Interviewer: The target is a bacterial SET domain-containing protein, with this sequence: MLLCKTILEKSPIHGIGVFAACDIPKGTVIWEFTDGFDQEISAGLIEGLPAPARDCILKYAYRKPDSDLYVHCADDTRFFNHSENPTITSTSVDGPDIAACDIRAGEELTIDYRSYDADWERKLRSF

The starting minibinder is: GFDYKPLGENPEERRSDILELLRELSEIISYSESALAYLQSRLAEAKRNAEDYSKVEKAVNRAKEFIASEREQVEELERLL

In silico complex, binder last:
Amino acid sequence: MLLCKTILEKSPIHGIGVFAACDIPKGTVIWEFTDGFDQEISAGLIEGLPAPARDCILKYAYRKPDSDLYVHCADDTRFFNHSENPTITSTSVDGPDIAACDIRAGEELTIDYRSYDADWERKLRSF
Amino acid sequence: GFDYKPLGENPEERRSDILELLRELSEIISYSESALAYLQSRLAEAKRNAEDYSKVEKAVNRAKEFIASEREQVEELERLL
């Protein structure tokens, strides 16, 4: 679940992006997995879905490294864009995401997909 | 495909961009309200069973704050139409 106030906006990177609504100091927890709000879904369950539903989930969900589990977020986190110089860093597989630097209000929140999503290569190819 | 665009500079492009954002926010609010309803059910069950509910109660309160913030953004975008 997002722990800071955000705004959705058209992104110069890709499509819709997530933007800071306030100044965010370096090291602030931006997001943490919240059981019952965010969902873990097995690859087997996803594979059994009709193609439109499967494609919808796979567009926004990330795949946990060394796992057959996908994480589907219920909030704006589905719109985080990729950057090789991100404003957010993932601390561990099951750890929180934190501000990698001081973030000013109106700056885009970006993350390196390679740090948390085993499907990062497929998703970046679609950019 | 790859396509970076600012909010539209002419009235029709700006309106189209606002409508797209409103559609996406509506979907997020629907997902988040469903998740909140589930968390509220878990909170009630934990209270009935005399279980530690501190984490689920915190999640309920955070989800309410998030949904309120998203609804505020919807209201701001509707004023721009």

All structures here are computed rather than measured, as is every verdict on whether a change strengthens, weakens or maintains binding. What happens in the first round, with I28G?

Designer: It scores below the starting design, which remains the current lead. Ile28, on the binder's first helix, rests against the target's Asp75, Asp76 and Phe79, whereas glycine only grazes Ala74 and Arg78 there. Removing the side chain probably leaves a gap, and glycine also tends to destabilize helices.

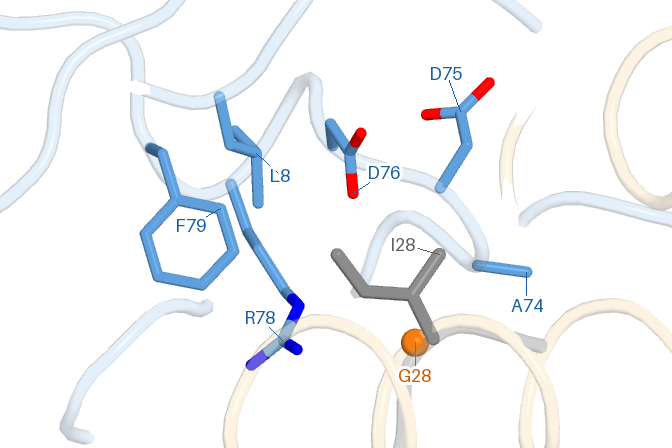
I28G near target Asp75, Asp76 and Phe79, with the old side chain gray, the new one orange and target residues blue. Dashes in these pictures mark polar contacts in a single prediction; the description keeps to bonds found in a majority of the models.

Interviewer: What about Y31M, one turn along that helix?

Designer: It is predicted to improve binding and joins the current lead. Tyr31 lies against the target's His72, Ala74 and Arg78, and methionine keeps the Ala74 and Arg78 contacts while giving up His72. A flexible side chain may fit this spot more easily than a rigid ring. Elsewhere, binder Tyr4 gains contact with target Phe19.

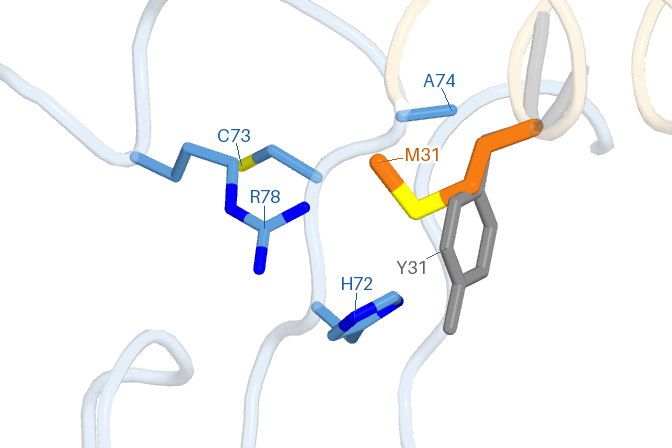
Y31M beside target His72, Ala74 and Arg78.

Interviewer: How does R62F, on the second helix, fare?

Designer: Predicted binding is sharply reduced, so arginine stays. Both side chains touch the target's Met1 and Leu3, but phenylalanine cannot form the salt bridge to target Glu32, and binder Met31 loses touch with target Arg78. The missing bridge need not be the cause, as a stiff aromatic ring may simply fit poorly here.

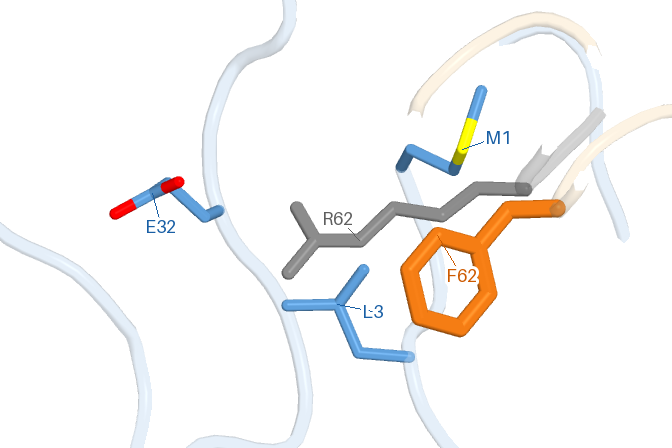
R62F with target Met1, Leu3 and Glu32.

Interviewer: And E24Y/F66N, with one change on each helix?

Designer: The pair scores far below the current lead and is dropped. In the lead, binder Glu24 meets target Ile16 and Phe79, while binder Phe66 covers target Asp75 and Asp76. The variant cannot be placed reliably on the target, so its contacts are unknown, and neither change can be blamed alone.

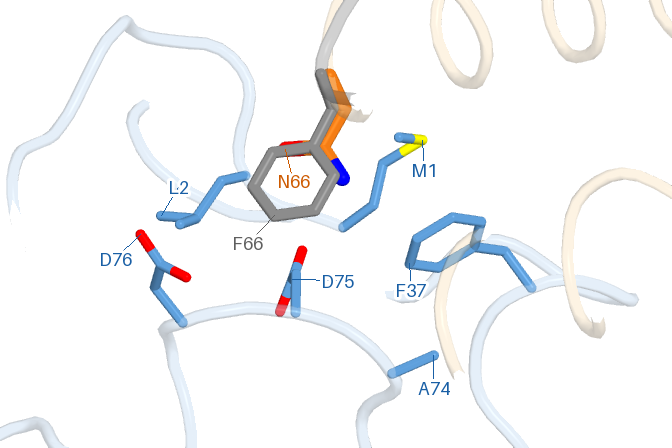
F66N, overlaid on the earlier design's pose, near target Phe37, Asp75 and Asp76.

Interviewer: What does A35K/E70Q do?

Designer: Predicted binding is essentially unchanged, and the current lead stands. On the first helix, Lys35 keeps alanine's contact with target Phe37, reaches target Ala74 and hydrogen-bonds to target Gln39. On the second, Gln70 replaces a negative charge near target Asp76 with a hydrogen bond to it. Both look favorable chemically, yet together they bring no clear gain.

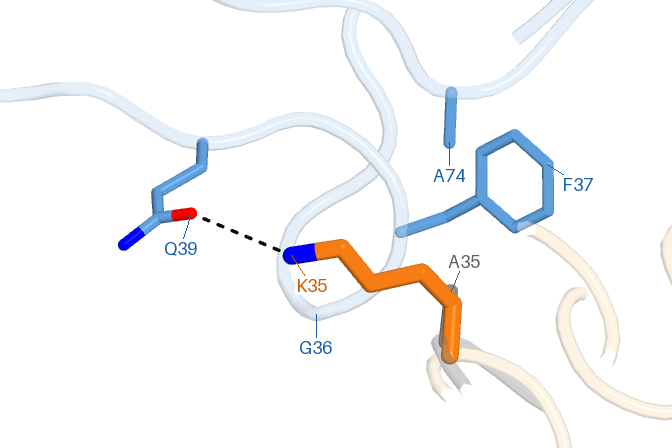
A35K among target Phe37, Gln39 and Ala74.

Interviewer: What about A35M by itself?

Designer: It is expected to hurt binding badly, so Ala35 stays. The binder's alanine sets its methyl group against target Phe37. With methionine there is no trustworthy model of the complex, so contacts cannot explain the drop.

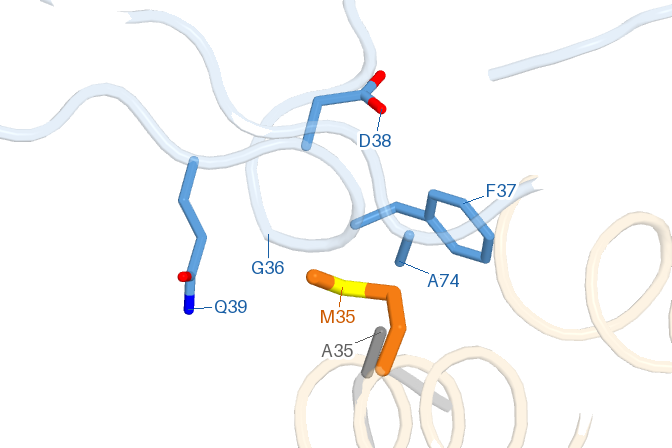
A35M, overlaid on the earlier design's pose, near target Phe37, Gln39 and Ala74.

Interviewer: Back on the second helix, how does R62W compare?

Designer: It is predicted to impair binding and is not kept. Tryptophan retains the target's Met1 and Leu3, adds its Leu2 and Cys4, and hydrogen-bonds to the Leu2 backbone, while the bridge to target Glu32 goes. As with phenylalanine, an aromatic ring seems unwelcome here, even when it touches more of the target.

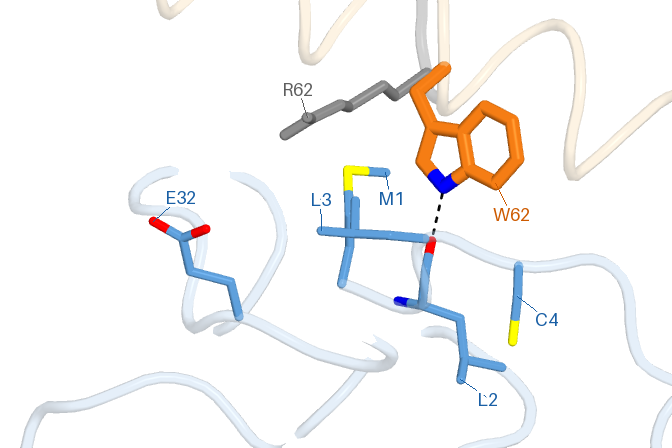
R62W with target Met1, Leu2, Leu3, Cys4 and Glu32.

Interviewer: What happens with Y4G, in the binder's opening loop?

Designer: It scores about level with the current lead, which keeps Tyr4. The tyrosine touches the target's Lys10, Ser11, Pro12 and Phe19 and hydrogen-bonds to the backbone of Lys10 and Ser11. Glycine makes no lasting contact. Other positions may compensate, as binder Phe2 reaches target Lys10 and binder Gln73 bonds to the backbone of target Thr6.

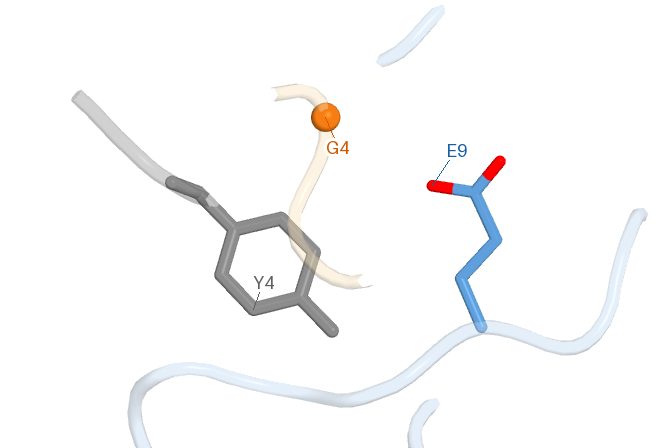
Y4G near target Glu9, with the old binder overlaid on the new pose.

Interviewer: The next round is I28T/Y38N, both on the first helix. What is the verdict?

Designer: The pair is predicted to boost binding, and both changes enter the current lead. Thr28 gives up isoleucine's contact with target Phe79 but still sits against the target's Asp75 and Asp76, and now hydrogen-bonds to its Asp76 and Arg78. Where Tyr38 leans on target Gly36, Asn38 hydrogen-bonds to that residue's backbone. The salt bridge with target Arg78 also passes from binder Glu27 to Glu24, and binder Ser32 gains a backbone-to-backbone bond with target Ala74. Small polar side chains plausibly suit these charged groups and exposed backbone, though the credit cannot be divided between the changes.

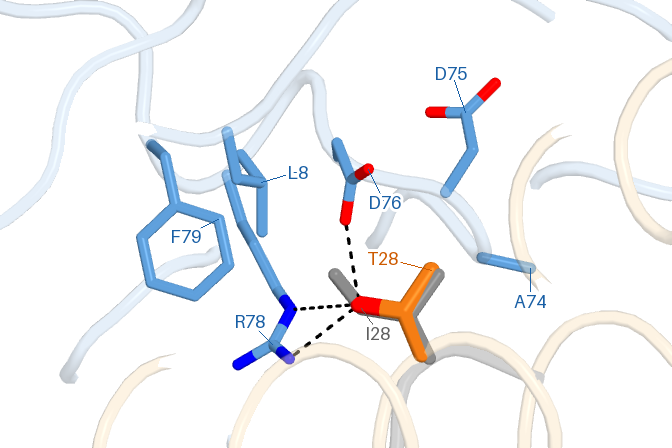
I28T among target Asp75, Asp76, Arg78 and Phe79.

Interviewer: How about M31W/A35Y, on neighboring turns of that helix?

Designer: Predicted binding falls steeply, and neither is kept. Trp31 holds target Ala74 but trades Arg78 for His72. Tyr35 extends beyond target Phe37 to Gln39, Ala74 and His72, hydrogen-bonding to the histidine. Meanwhile, the binder loses Glu24's salt bridge, Ser32's backbone-to-backbone bond and Thr28's packing against target Asp76. Together, the large rings may push the helix out of position.

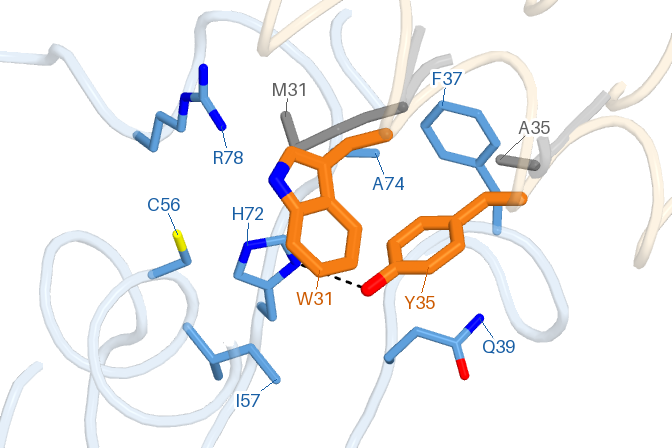
M31W/A35Y with target Phe37, Gln39, His72, Ala74 and Arg78.

Interviewer: What does P6N do in the opening loop?

Designer: It scores above the current lead and takes its place. Pro6 has no stable contact, whereas Asn6 lies against the target's Glu9 and Lys10, hydrogen-bonding to Glu9 through both backbone and side chain, and also to the Lys10 backbone. Proline has neither a backbone NH nor a polar side chain, which may explain the difference. Binder Glu20 also gains a salt bridge to target Lys10.

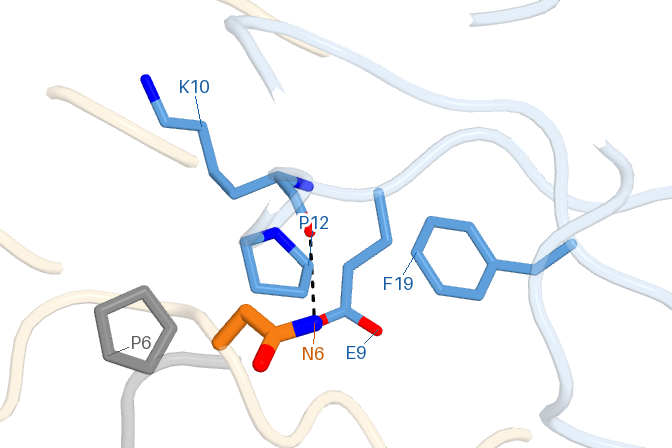
P6N beside target Glu9, Lys10, Pro12 and Phe19.

Interviewer: And the combination A35R/R62L?

Designer: Predicted binding holds roughly steady, so the current lead is retained. Arg35 goes beyond alanine's contact with target Phe37, hydrogen-bonding to its backbone and to target Gln39 and His72. Leu62 touches target Met1 and Leu3 without arginine's bridge to Glu32, and binder Ser32 loses its backbone-to-backbone bond. Gains and losses may offset each other.

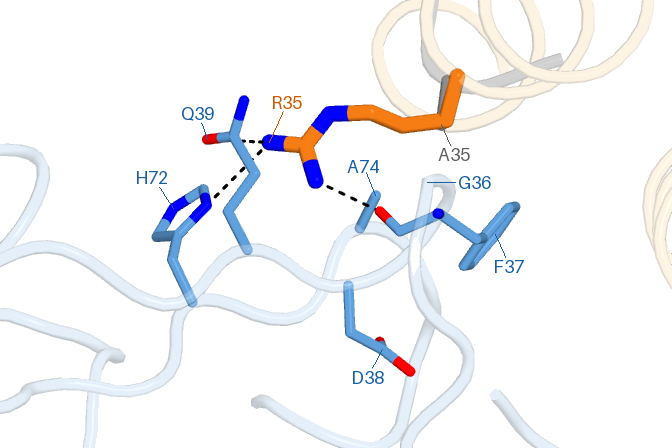
A35R among target Phe37, Gln39, His72 and Ala74.

Interviewer: Where does Y4N/A59F land?

Designer: It is predicted to diminish binding and is set aside. Tyr4, which in the current lead lies on target Ile7 and Glu9, gives way to an asparagine with just a backbone hydrogen bond to Glu9. On the second helix, Phe59 presses on target Thr34, which alanine hardly reaches. Binder Phe2 loses target Phe19, and binder Glu72 loses its bridge to target Lys5. Looser loop packing could contribute, but either change may be responsible.

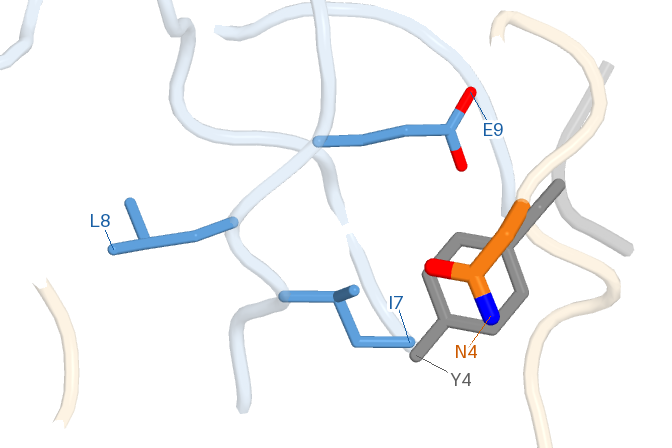
Y4N beside target Ile7, Leu8 and Glu9.

Interviewer: What about M31Q?

Designer: It is expected neither to help nor to hurt, and Met31 stays. Glutamine keeps the contact with target Ala74 and loses the one with Arg78. That suggests a flexible side chain of similar size serves here even when polar.

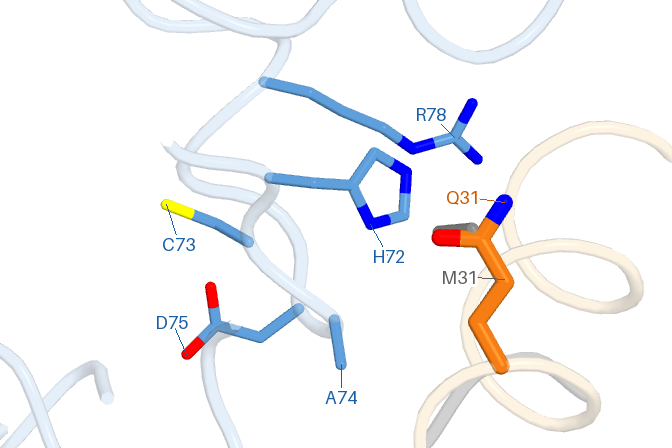
M31Q near target His72, Ala74 and Arg78.

Interviewer: How does E27V/A35R do on the first helix?

Designer: It scores about the same as the current lead and is not adopted. Valine, like Glu27, only brushes target Arg78. Arg35 again adds hydrogen bonds to target Gln39 and the Phe37 backbone, but the binder loses Glu20's salt bridge and Ser32's backbone-to-backbone bond, perhaps cancelling any benefit.

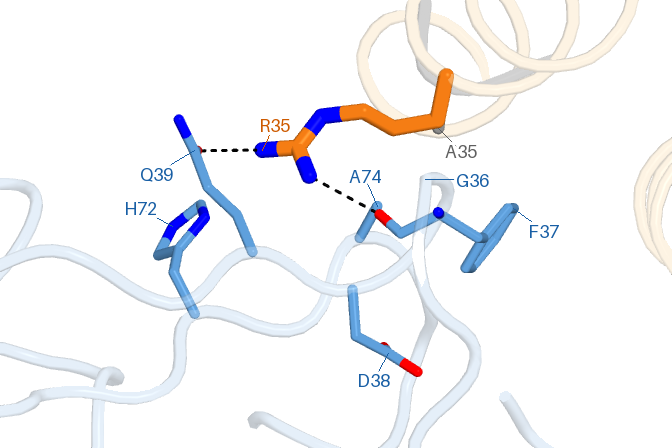
A35R with target Gly36, Phe37, Gln39 and Ala74.

Interviewer: And E27W/A63V?

Designer: Predicted binding hardly moves, so neither is carried forward. Trp27 settles against target Cys56 and Arg78, making more contact than glutamate does. Val63, on the second helix, meets target Met1 and Phe37 just as alanine does. Binder Ser32 again loses its backbone-to-backbone bond, and binder Arg42 leaves target Gly36, which may balance the added packing.

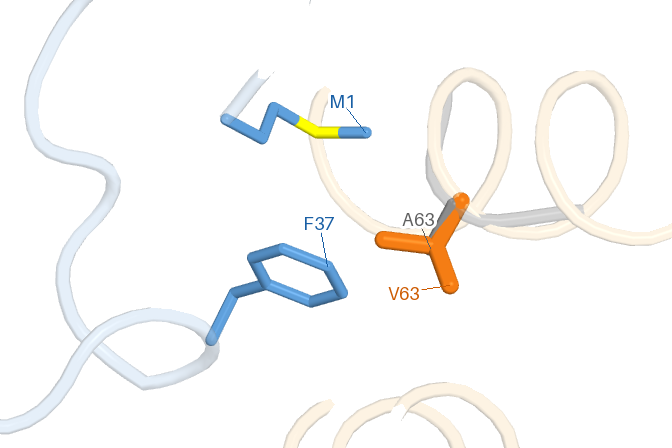
A63V beside target Met1 and Phe37.

Interviewer: What does R62L do alone?

Designer: It leaves predicted binding about where it is, and the current lead keeps arginine. Arg62 rests on target Leu3 and pairs with target Glu32, while leucine only skims the target's Met1 and Leu3. The salt bridge therefore seems dispensable in this design, which points to ring shape or bulk as the likelier problem with phenylalanine and tryptophan.

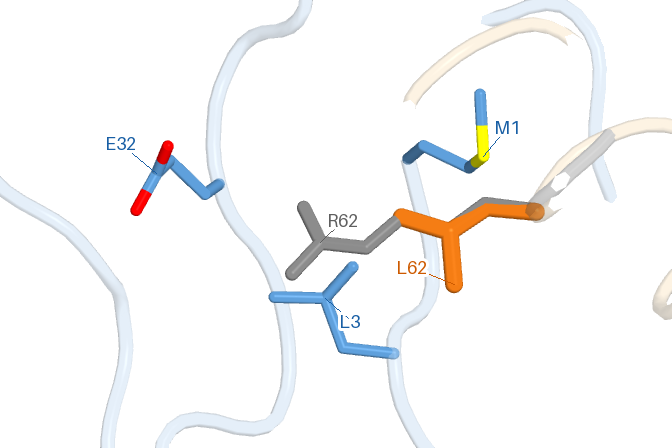
R62L with target Met1, Leu3 and Glu32.

Interviewer: How about L39V, late in the first helix?

Designer: The variant scores on a par with the current lead, so Leu39 remains. Both side chains cover the target's Gly36 and Phe37, and the shorter hydrophobic group is apparently enough for this loop.

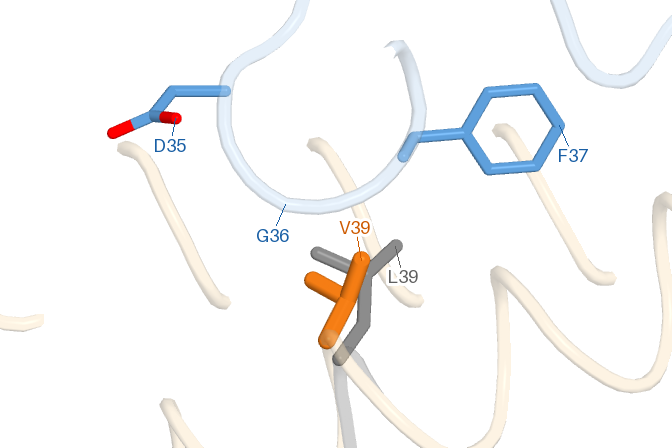
L39V near target Asp35, Gly36 and Phe37.

Interviewer: And L25I, earlier in the same helix?

Designer: Predicted binding is effectively unchanged, and Leu25 stays. Isoleucine preserves the hydrophobic contact with target Leu8, so the position of the branch seems to matter little.

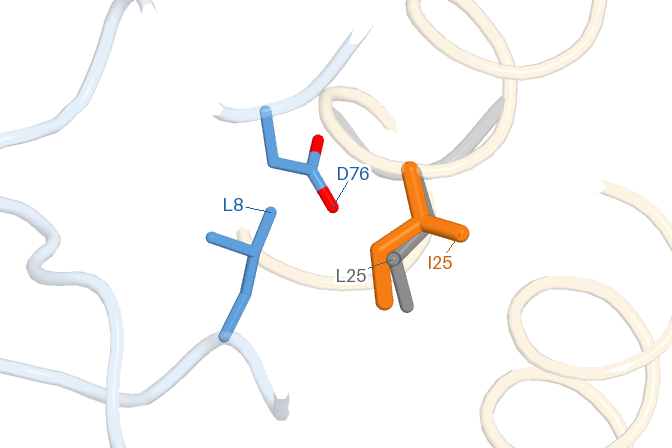
L25I beside target Leu8 and Asp76.

Interviewer: Which design ranks highest overall?

Designer: The one carrying P6N/I28T/Y31M/Y38N. Its predicted binding is far better than the starting design's, and its interface is modelled with confidence. Its sequence is: GFDYKNLGENPEERRSDILELLRELSETISMSESALANLQSRLAEAKRNAEDYSKVEKAVNRAKEFIASEREQVEELERLL

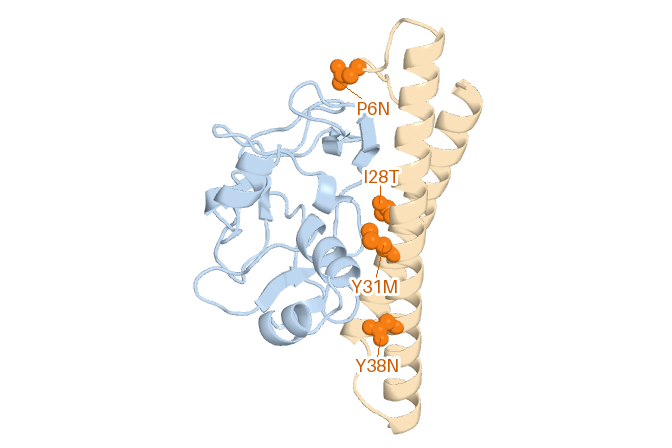
The whole final complex, with the target pale blue, the binder pale orange and side chains that differ from the start as orange spheres.

Interviewer: So what does this target want from a binder?

Designer: The predictions favor a first helix seated closely against the target's stretch from Ala74 to Phe79. Binder Glu24 pairs with target Arg78, Ser32 bonds to the target backbone, and position 31 does well with flexible methionine or glutamine. Threonine at binder position 28 and asparagine at 38 are favored as a pair, supplying hydrogen bonds to target Asp76, Arg78 and Gly36. In the binder's loop, the predictions prefer asparagine to proline at position 6, facing target Glu9 and Lys10.

Hydrophobic contacts surround these bonds, with binder position 25 on target Leu8 and positions 35, 39 and 63 on target Phe37. Conservative swaps at 25 and 39 are tolerated. Alanine is enough at 35, where lysine and arginine add hydrogen bonds without a predicted gain in the combinations tried.

The predictions argue against glycine at binder position 28, methionine at 35 and aromatic rings at 62, as well as the pairs E24Y/F66N, M31W/A35Y and Y4N/A59F. On the whole, they favor modest side chains with well-placed hydrogen bonds over larger ones that merely touch more of the target.